Mutating a minibinder against a DUF6922 domain-containing protein

The target is a bacterial DUF6922 domain-containing protein.

Target sequence: MIPAAITWLFWDVDPRGIDLEKHRDYVLERVMARGDLFAMRWLARQFPRDVLADFLVRKGDRLAPRERAFWSVIAGAPRTESPGGGRPPWAG

Starting binder sequence: QSEMGILKNLLIEAMRDKGLGKAEKELKKAFKKAKTDDEKLNVIRAFAKKYGLVEDFLNKFINMQ

Predicted structure:
């Protein structure tokens, strides 16, 4: 199921053993954090926008700020860090 | 071609499909002022939300040539 062109993202497992339902968050995080444009478009085809957005709500802080912001645009997720002690949004 | 420029052009295409020429002009102005990738992403996100184009933008991203 993982396209040959993106198996390089999954160096730590046999990509043929990846189940997009069972290993959903693993695939989402790996592609969002490290994927090239091809991998990112593949991910966006595999999962509905609400699945992408849900991952960002639950686990978006696992992504570097640039990748999180990029995917929030793609998924339409408005997640901005609430100010509980931090707060430089990259609002700006 | 920068990734942010690609995303901006996809949003412009979505605006043109909906006849939103004023929105396109506003987007181009705001994008020109943005200096960092984060600022550019914020511009794209804000305009997509403001004009109800989030789904249209996603479809353009998926179907890029």
């Amino acid at each position: 199921m993982i396209p040959a062109a993106i198996t390089w993202l999954f160096w730590d497992v046999d990509p043929r053993g990846i189940d997009l339902e069972k290993h959903r968050d693993y695939v989402l995080e790996r592609v969002m954090a490290r994927g090239d444009l091809f991998a990112m478009r593949w991910l966006a085809r595999q999962f509905p926008r609400d699945v992408l957005a849900d991952f960002l709500v639950r686990k978006g802080d696992r992504l570097a700020p640039r990748e999180r912001a990029f995917w929030s645009v793609i998924a339409g997720a408005p997640r901005t860090e609430s100010p509980g002690g931090g707060r430089p949004p990259w609002a700006g | 071609q920068s990734e942010m420029g690609i995303l901006k052009n996809l949003l412009i295409e979505a605006m043109r499909d909906k006849g939103l020429g004023k929105a396109e002009k506003e987007l181009k102005k705001a994008f020109k002022k943005a200096k960092t990738d984060d600022e550019k992403l914020n511009v794209i996100r804000a305009f997509a939300k403001k004009y109800g184009l989030v789904e249209d933008f996603l479809n353009k991203f998926i179907n890029m040539q």

All structures and binding outcomes here are computed predictions, and none comes from a laboratory measurement.

The first mutant, L41A in the binder's third helix, scores far above the starting sequence. The leucine lies against target A69, F70 and V73, whereas alanine reaches only A69. Other contacts shift too: binder E3 trades its salt bridge to target R66 for contact with F70, and binder M4 meets target A69. The leucine probably crowds this spot, and a methyl group lets the helices settle together. L41A becomes the parent sequence, the running best on which further mutants are built.

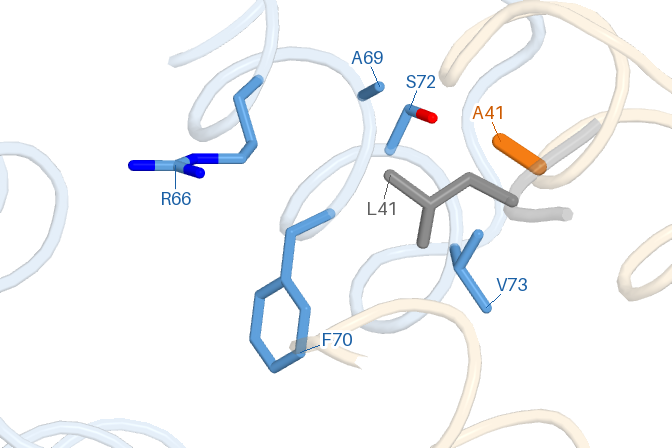
L41A, with the old side chain in gray, the new one in orange, and target R66, A69, F70, S72 and V73 in blue. Throughout, dashed lines are the polar contacts of just the one model drawn; some don't hold up in repeat predictions, and the text doesn't count them.

Combining F61Q in helix 4 with M64F in the loop after it gives a mutant that scores below the parent sequence. Binder F61 nestles among target M40, R41, A44, F70 and I74, while glutamine touches only F70. Position 64 gives up a backbone hydrogen bond to target R41 and lands against R66, with the binder in a different pose. Losing the aromatic anchor is a plausible cause, though the two mutations cannot be separated here.

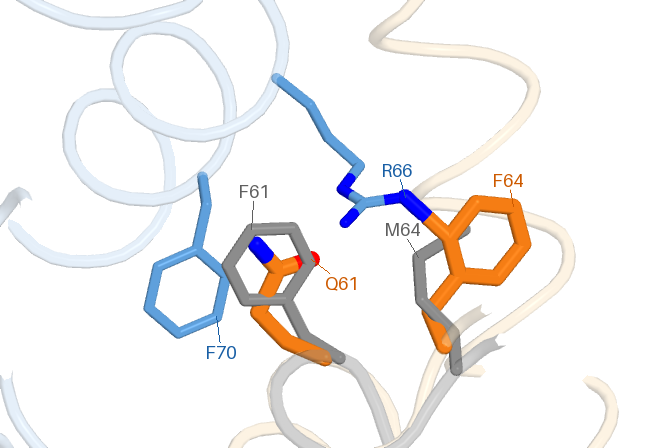
F61Q and M64F near target R66 and F70, with the old binder laid onto the new pose.

E3L, in helix 1, scores above the parent sequence and is kept. The glutamate touches target F70 but also sits near the negative charge of target E67. Leucine keeps the F70 contact and adds one with R66. The gain likely comes from removing the repulsion and giving the ring a nonpolar neighbor.

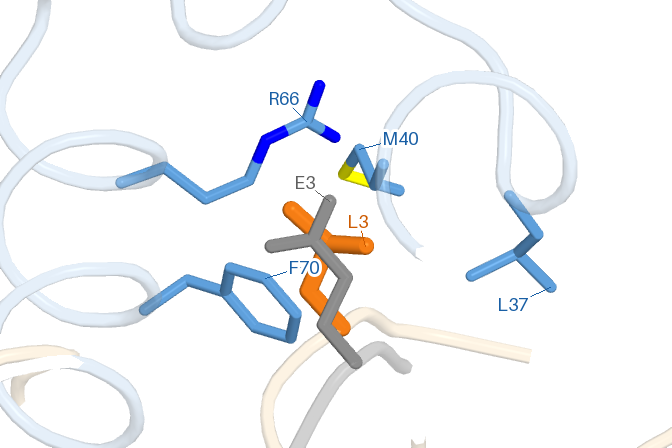
E3L with target L37, M40, R66 and F70.

With E55D in helix 4, the binder scores about level with the parent sequence, which stays as it is. Either acid forms a salt bridge with target R49, so the pairing seems to tolerate a side chain one carbon shorter.

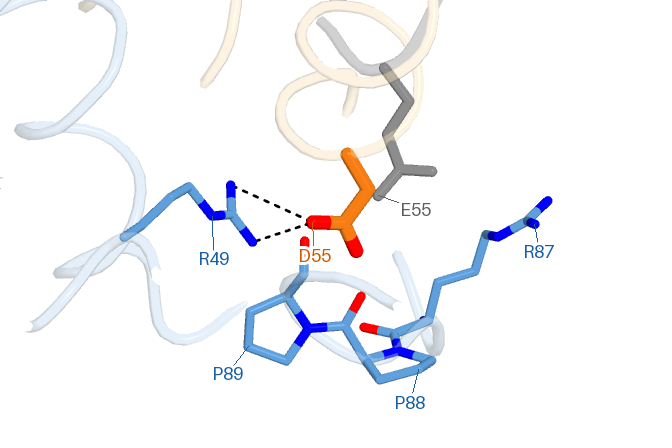
E55D with target R49, R87, P88 and P89.

I44R, in helix 3, scores far below the parent sequence. The isoleucine only grazes target V73, yet with arginine there the binder cannot be placed reliably, so no new contacts can be read. A long, charged side chain is presumably hard to accommodate beside this nonpolar part of the target.

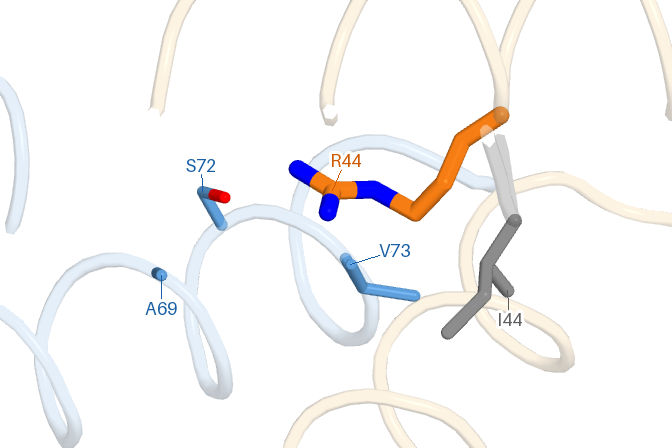
I44R laid onto the earlier design's pose, with target A69, S72 and V73.

The helix 4 mutation L58M scores below the parent sequence. Methionine touches target R49 and I74 just as leucine does, and binder R45 gains a contact with target A77. These contacts do not explain the drop.

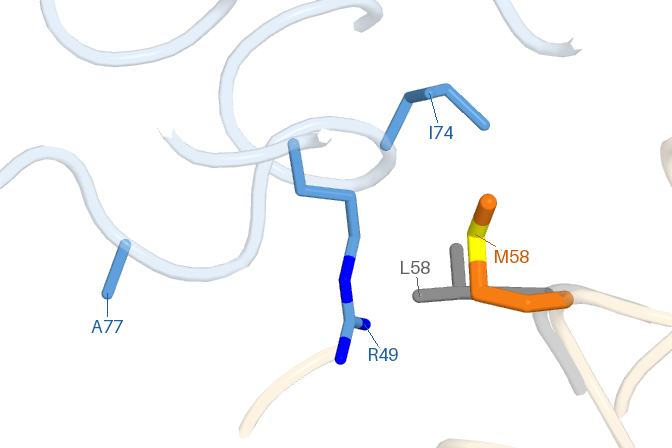
L58M with target R49, I74 and A77.

Back in helix 3, I44Y scores far below the parent sequence. Tyrosine makes fuller contact with target V73 than isoleucine does, and the surroundings rearrange: binder F57 replaces L58 against target I74, and binder R45 hydrogen bonds to the backbone of target A77. Together with the arginine result, this suggests that position 44 has little room for a large side chain with a polar end.

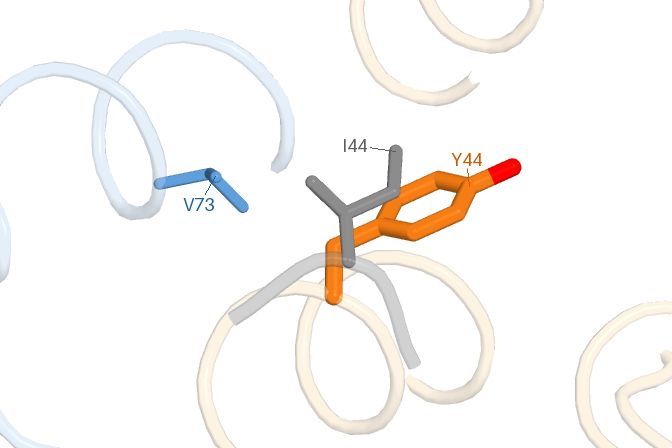
I44Y beside target V73.

G21P, in helix 2, scores about the same as the parent sequence and is not kept. Neither glycine nor proline has a lasting contact with the target, which fits the lack of effect.

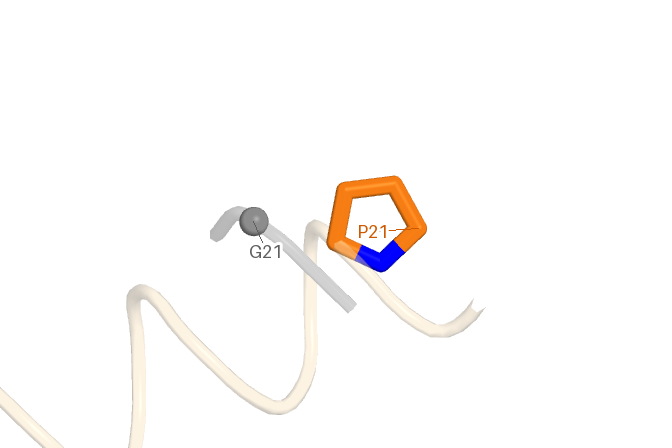
G21P, with no target residue close enough to be drawn.

The helix 1 mutant L7A scores above the parent sequence and takes its place. Leucine rests against target F70 and V73, which alanine only brushes. Meanwhile binder I44, V54 and F57 pick up contacts with target V73, R49 and I74, respectively, although binder L58 loses I74. As at position 41, trimming a leucine that faces F70 and V73 seems to let the rest of the binder seat better.

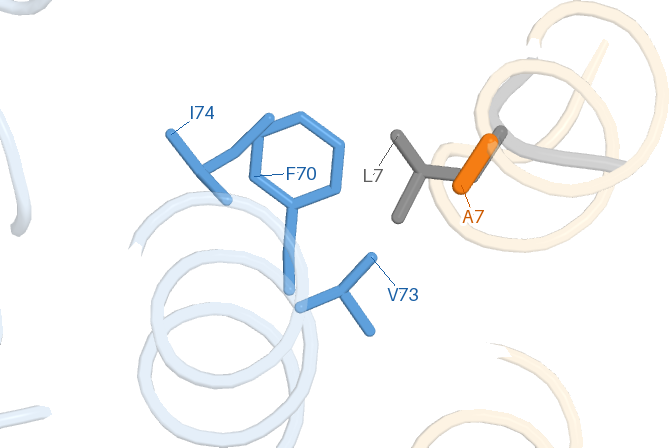
L7A with target F70, V73 and I74.

F61Y, in helix 4, scores far below the parent sequence. Tyrosine retains the phenylalanine's contacts with target M40, R41, F70 and I74, but loses A44. The only chemical difference is a hydroxyl, so the site is probably too snug or too nonpolar to take it. Burying a hydroxyl is generally costly unless it finds a hydrogen bond partner.

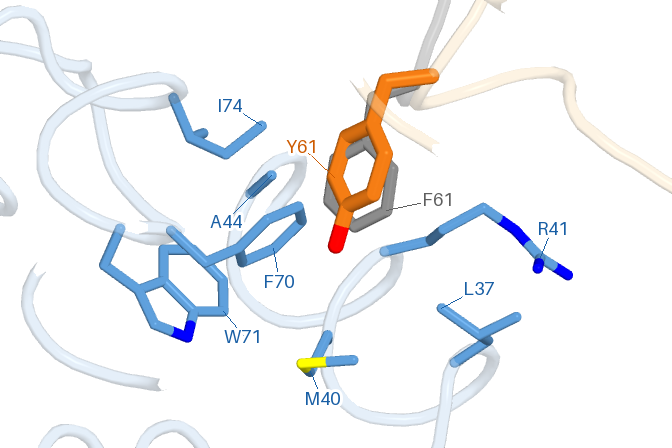
F61Y among target L37, M40, R41, A44, F70, W71 and I74.

With R45Q in helix 3, the mutant scores far below the parent sequence. Arginine hydrogen bonds to target S72 and lies along S72 and V73. Glutamine still touches V73 and bonds to the backbone of target S72 and A77, while binder N42 gains a hydrogen bond to target E81. The added bonds evidently do not make up for what is lost, perhaps the positive charge or the long stem resting against S72.

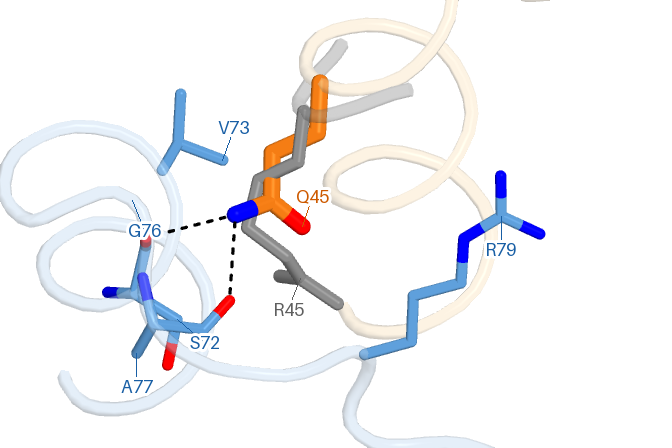
R45Q with target S72, V73, G76, A77 and R79.

I44V scores on a par with the parent sequence, so isoleucine stays in helix 3. Both residues touch target V73, and binder A7 gains contact with target F70. Unlike arginine and tyrosine, valine is compact, branched and nonpolar, which appears to be what this position needs.

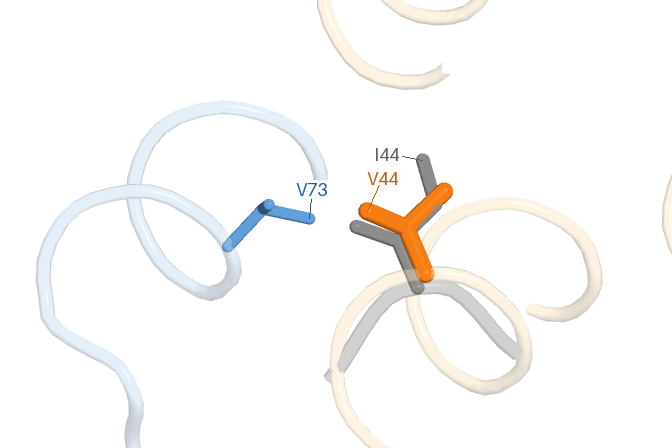
I44V beside target V73.

The double mutant E55D and F57I, both in helix 4, scores above the parent sequence, and both mutations are carried forward. Aspartate preserves the salt bridge with target R49. At position 57, phenylalanine touches target V73 and I74 and isoleucine only V73, while binder A7 now sits against target F70 and V73. Since E55D alone makes no real difference in an earlier background, F57I is the likelier source of the gain, possibly because a smaller side chain lets helix 1 move closer.

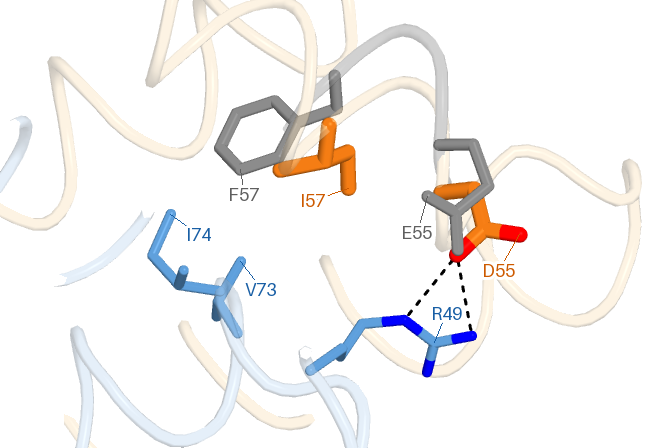
F57I and E55D with target R49, V73 and I74.

R45K, in helix 3, scores roughly even with the parent sequence and is not adopted. Lysine reproduces the arginine's hydrogen bond to target S72 and its contacts with S72 and V73, and adds bonds to the backbone of target A77 and P78. Set beside R45Q, this suggests that a long, positive side chain matters more here than extra hydrogen bonds.

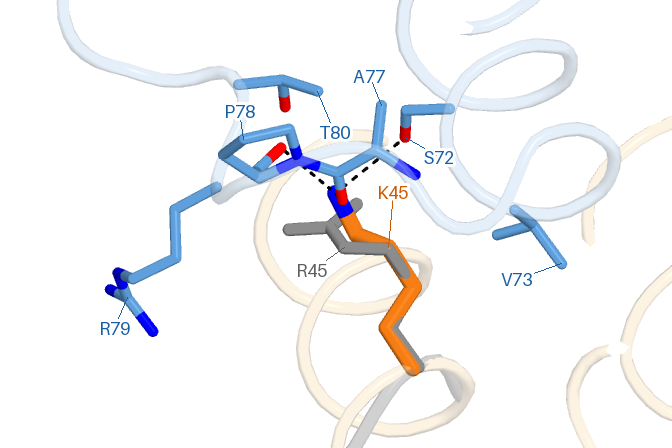
R45K with target S72, V73, A77, P78, R79 and T80.

Further along helix 3, K49S scores about the same as the parent sequence, which is retained. Neither lysine nor serine engages the target consistently, so this charge appears to contribute little to the interface.

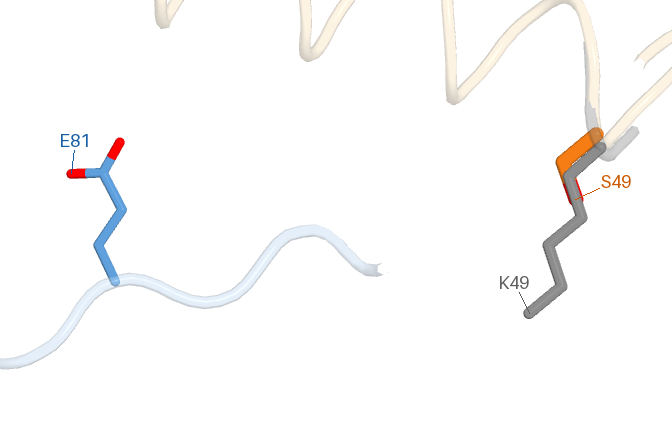
K49S with target E81.

Pairing I6W in helix 1 with F61I in helix 4 gives a mutant that scores below the parent sequence. Binder I6 touches target L37, and tryptophan extends that reach to M40 and F70. Isoleucine at 61, however, keeps only target I74, giving up M40, R41, A44, F70 and the backbone hydrogen bond to R41. That loss may outweigh anything the tryptophan adds, but neither mutation is tested alone.

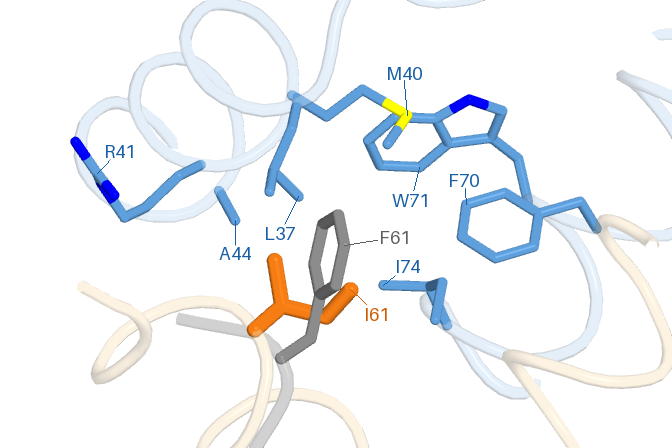
F61I among target L37, M40, R41, A44, F70, W71 and I74.

The best design overall carries E3L, L7A, L41A, E55D and F57I. It scores far above the starting sequence, and its interface is predicted with confidence.

Final binder sequence: QSLMGIAKNLLIEAMRDKGLGKAEKELKKAFKKAKTDDEKANVIRAFAKKYGLVDDILNKFINMQ

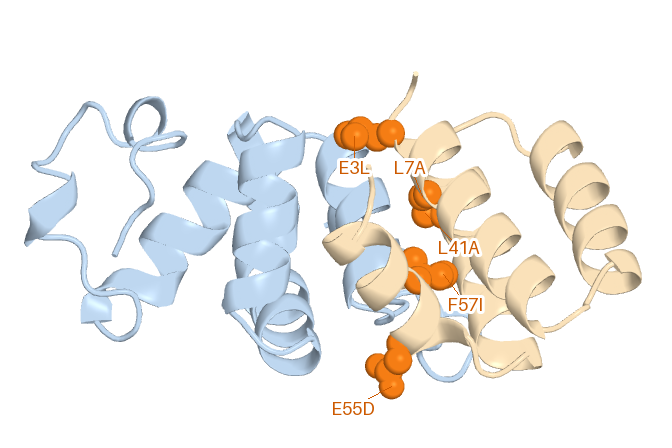
The final complex, with the target in pale blue, the binder in pale orange, and side chains that differ from the start as orange spheres.

For this target, the predictions favor a binder that covers the helical patch of A69, F70, V73 and I74 with compact nonpolar side chains. That means alanine at binder positions 7 and 41, isoleucine or valine at 44, and probably isoleucine at 57. Leucine is preferred to glutamate at 3, near target E67 and F70, and to methionine at 58. A large ring is favored at binder position 61, where phenylalanine fits among target M40, R41, A44, F70 and I74. Every mutant that replaces it scores below its parent sequence, although only F61Y tests the position alone.

Around that core, the predictions favor arginine or lysine at binder position 45, against target S72, and accept either acid at 55, opposite target R49. They disfavor leucine at 7 and 41, large polar or charged residues at 44, glutamine at 45, and a hydroxyl on the ring at 61, even where such a side chain adds contacts.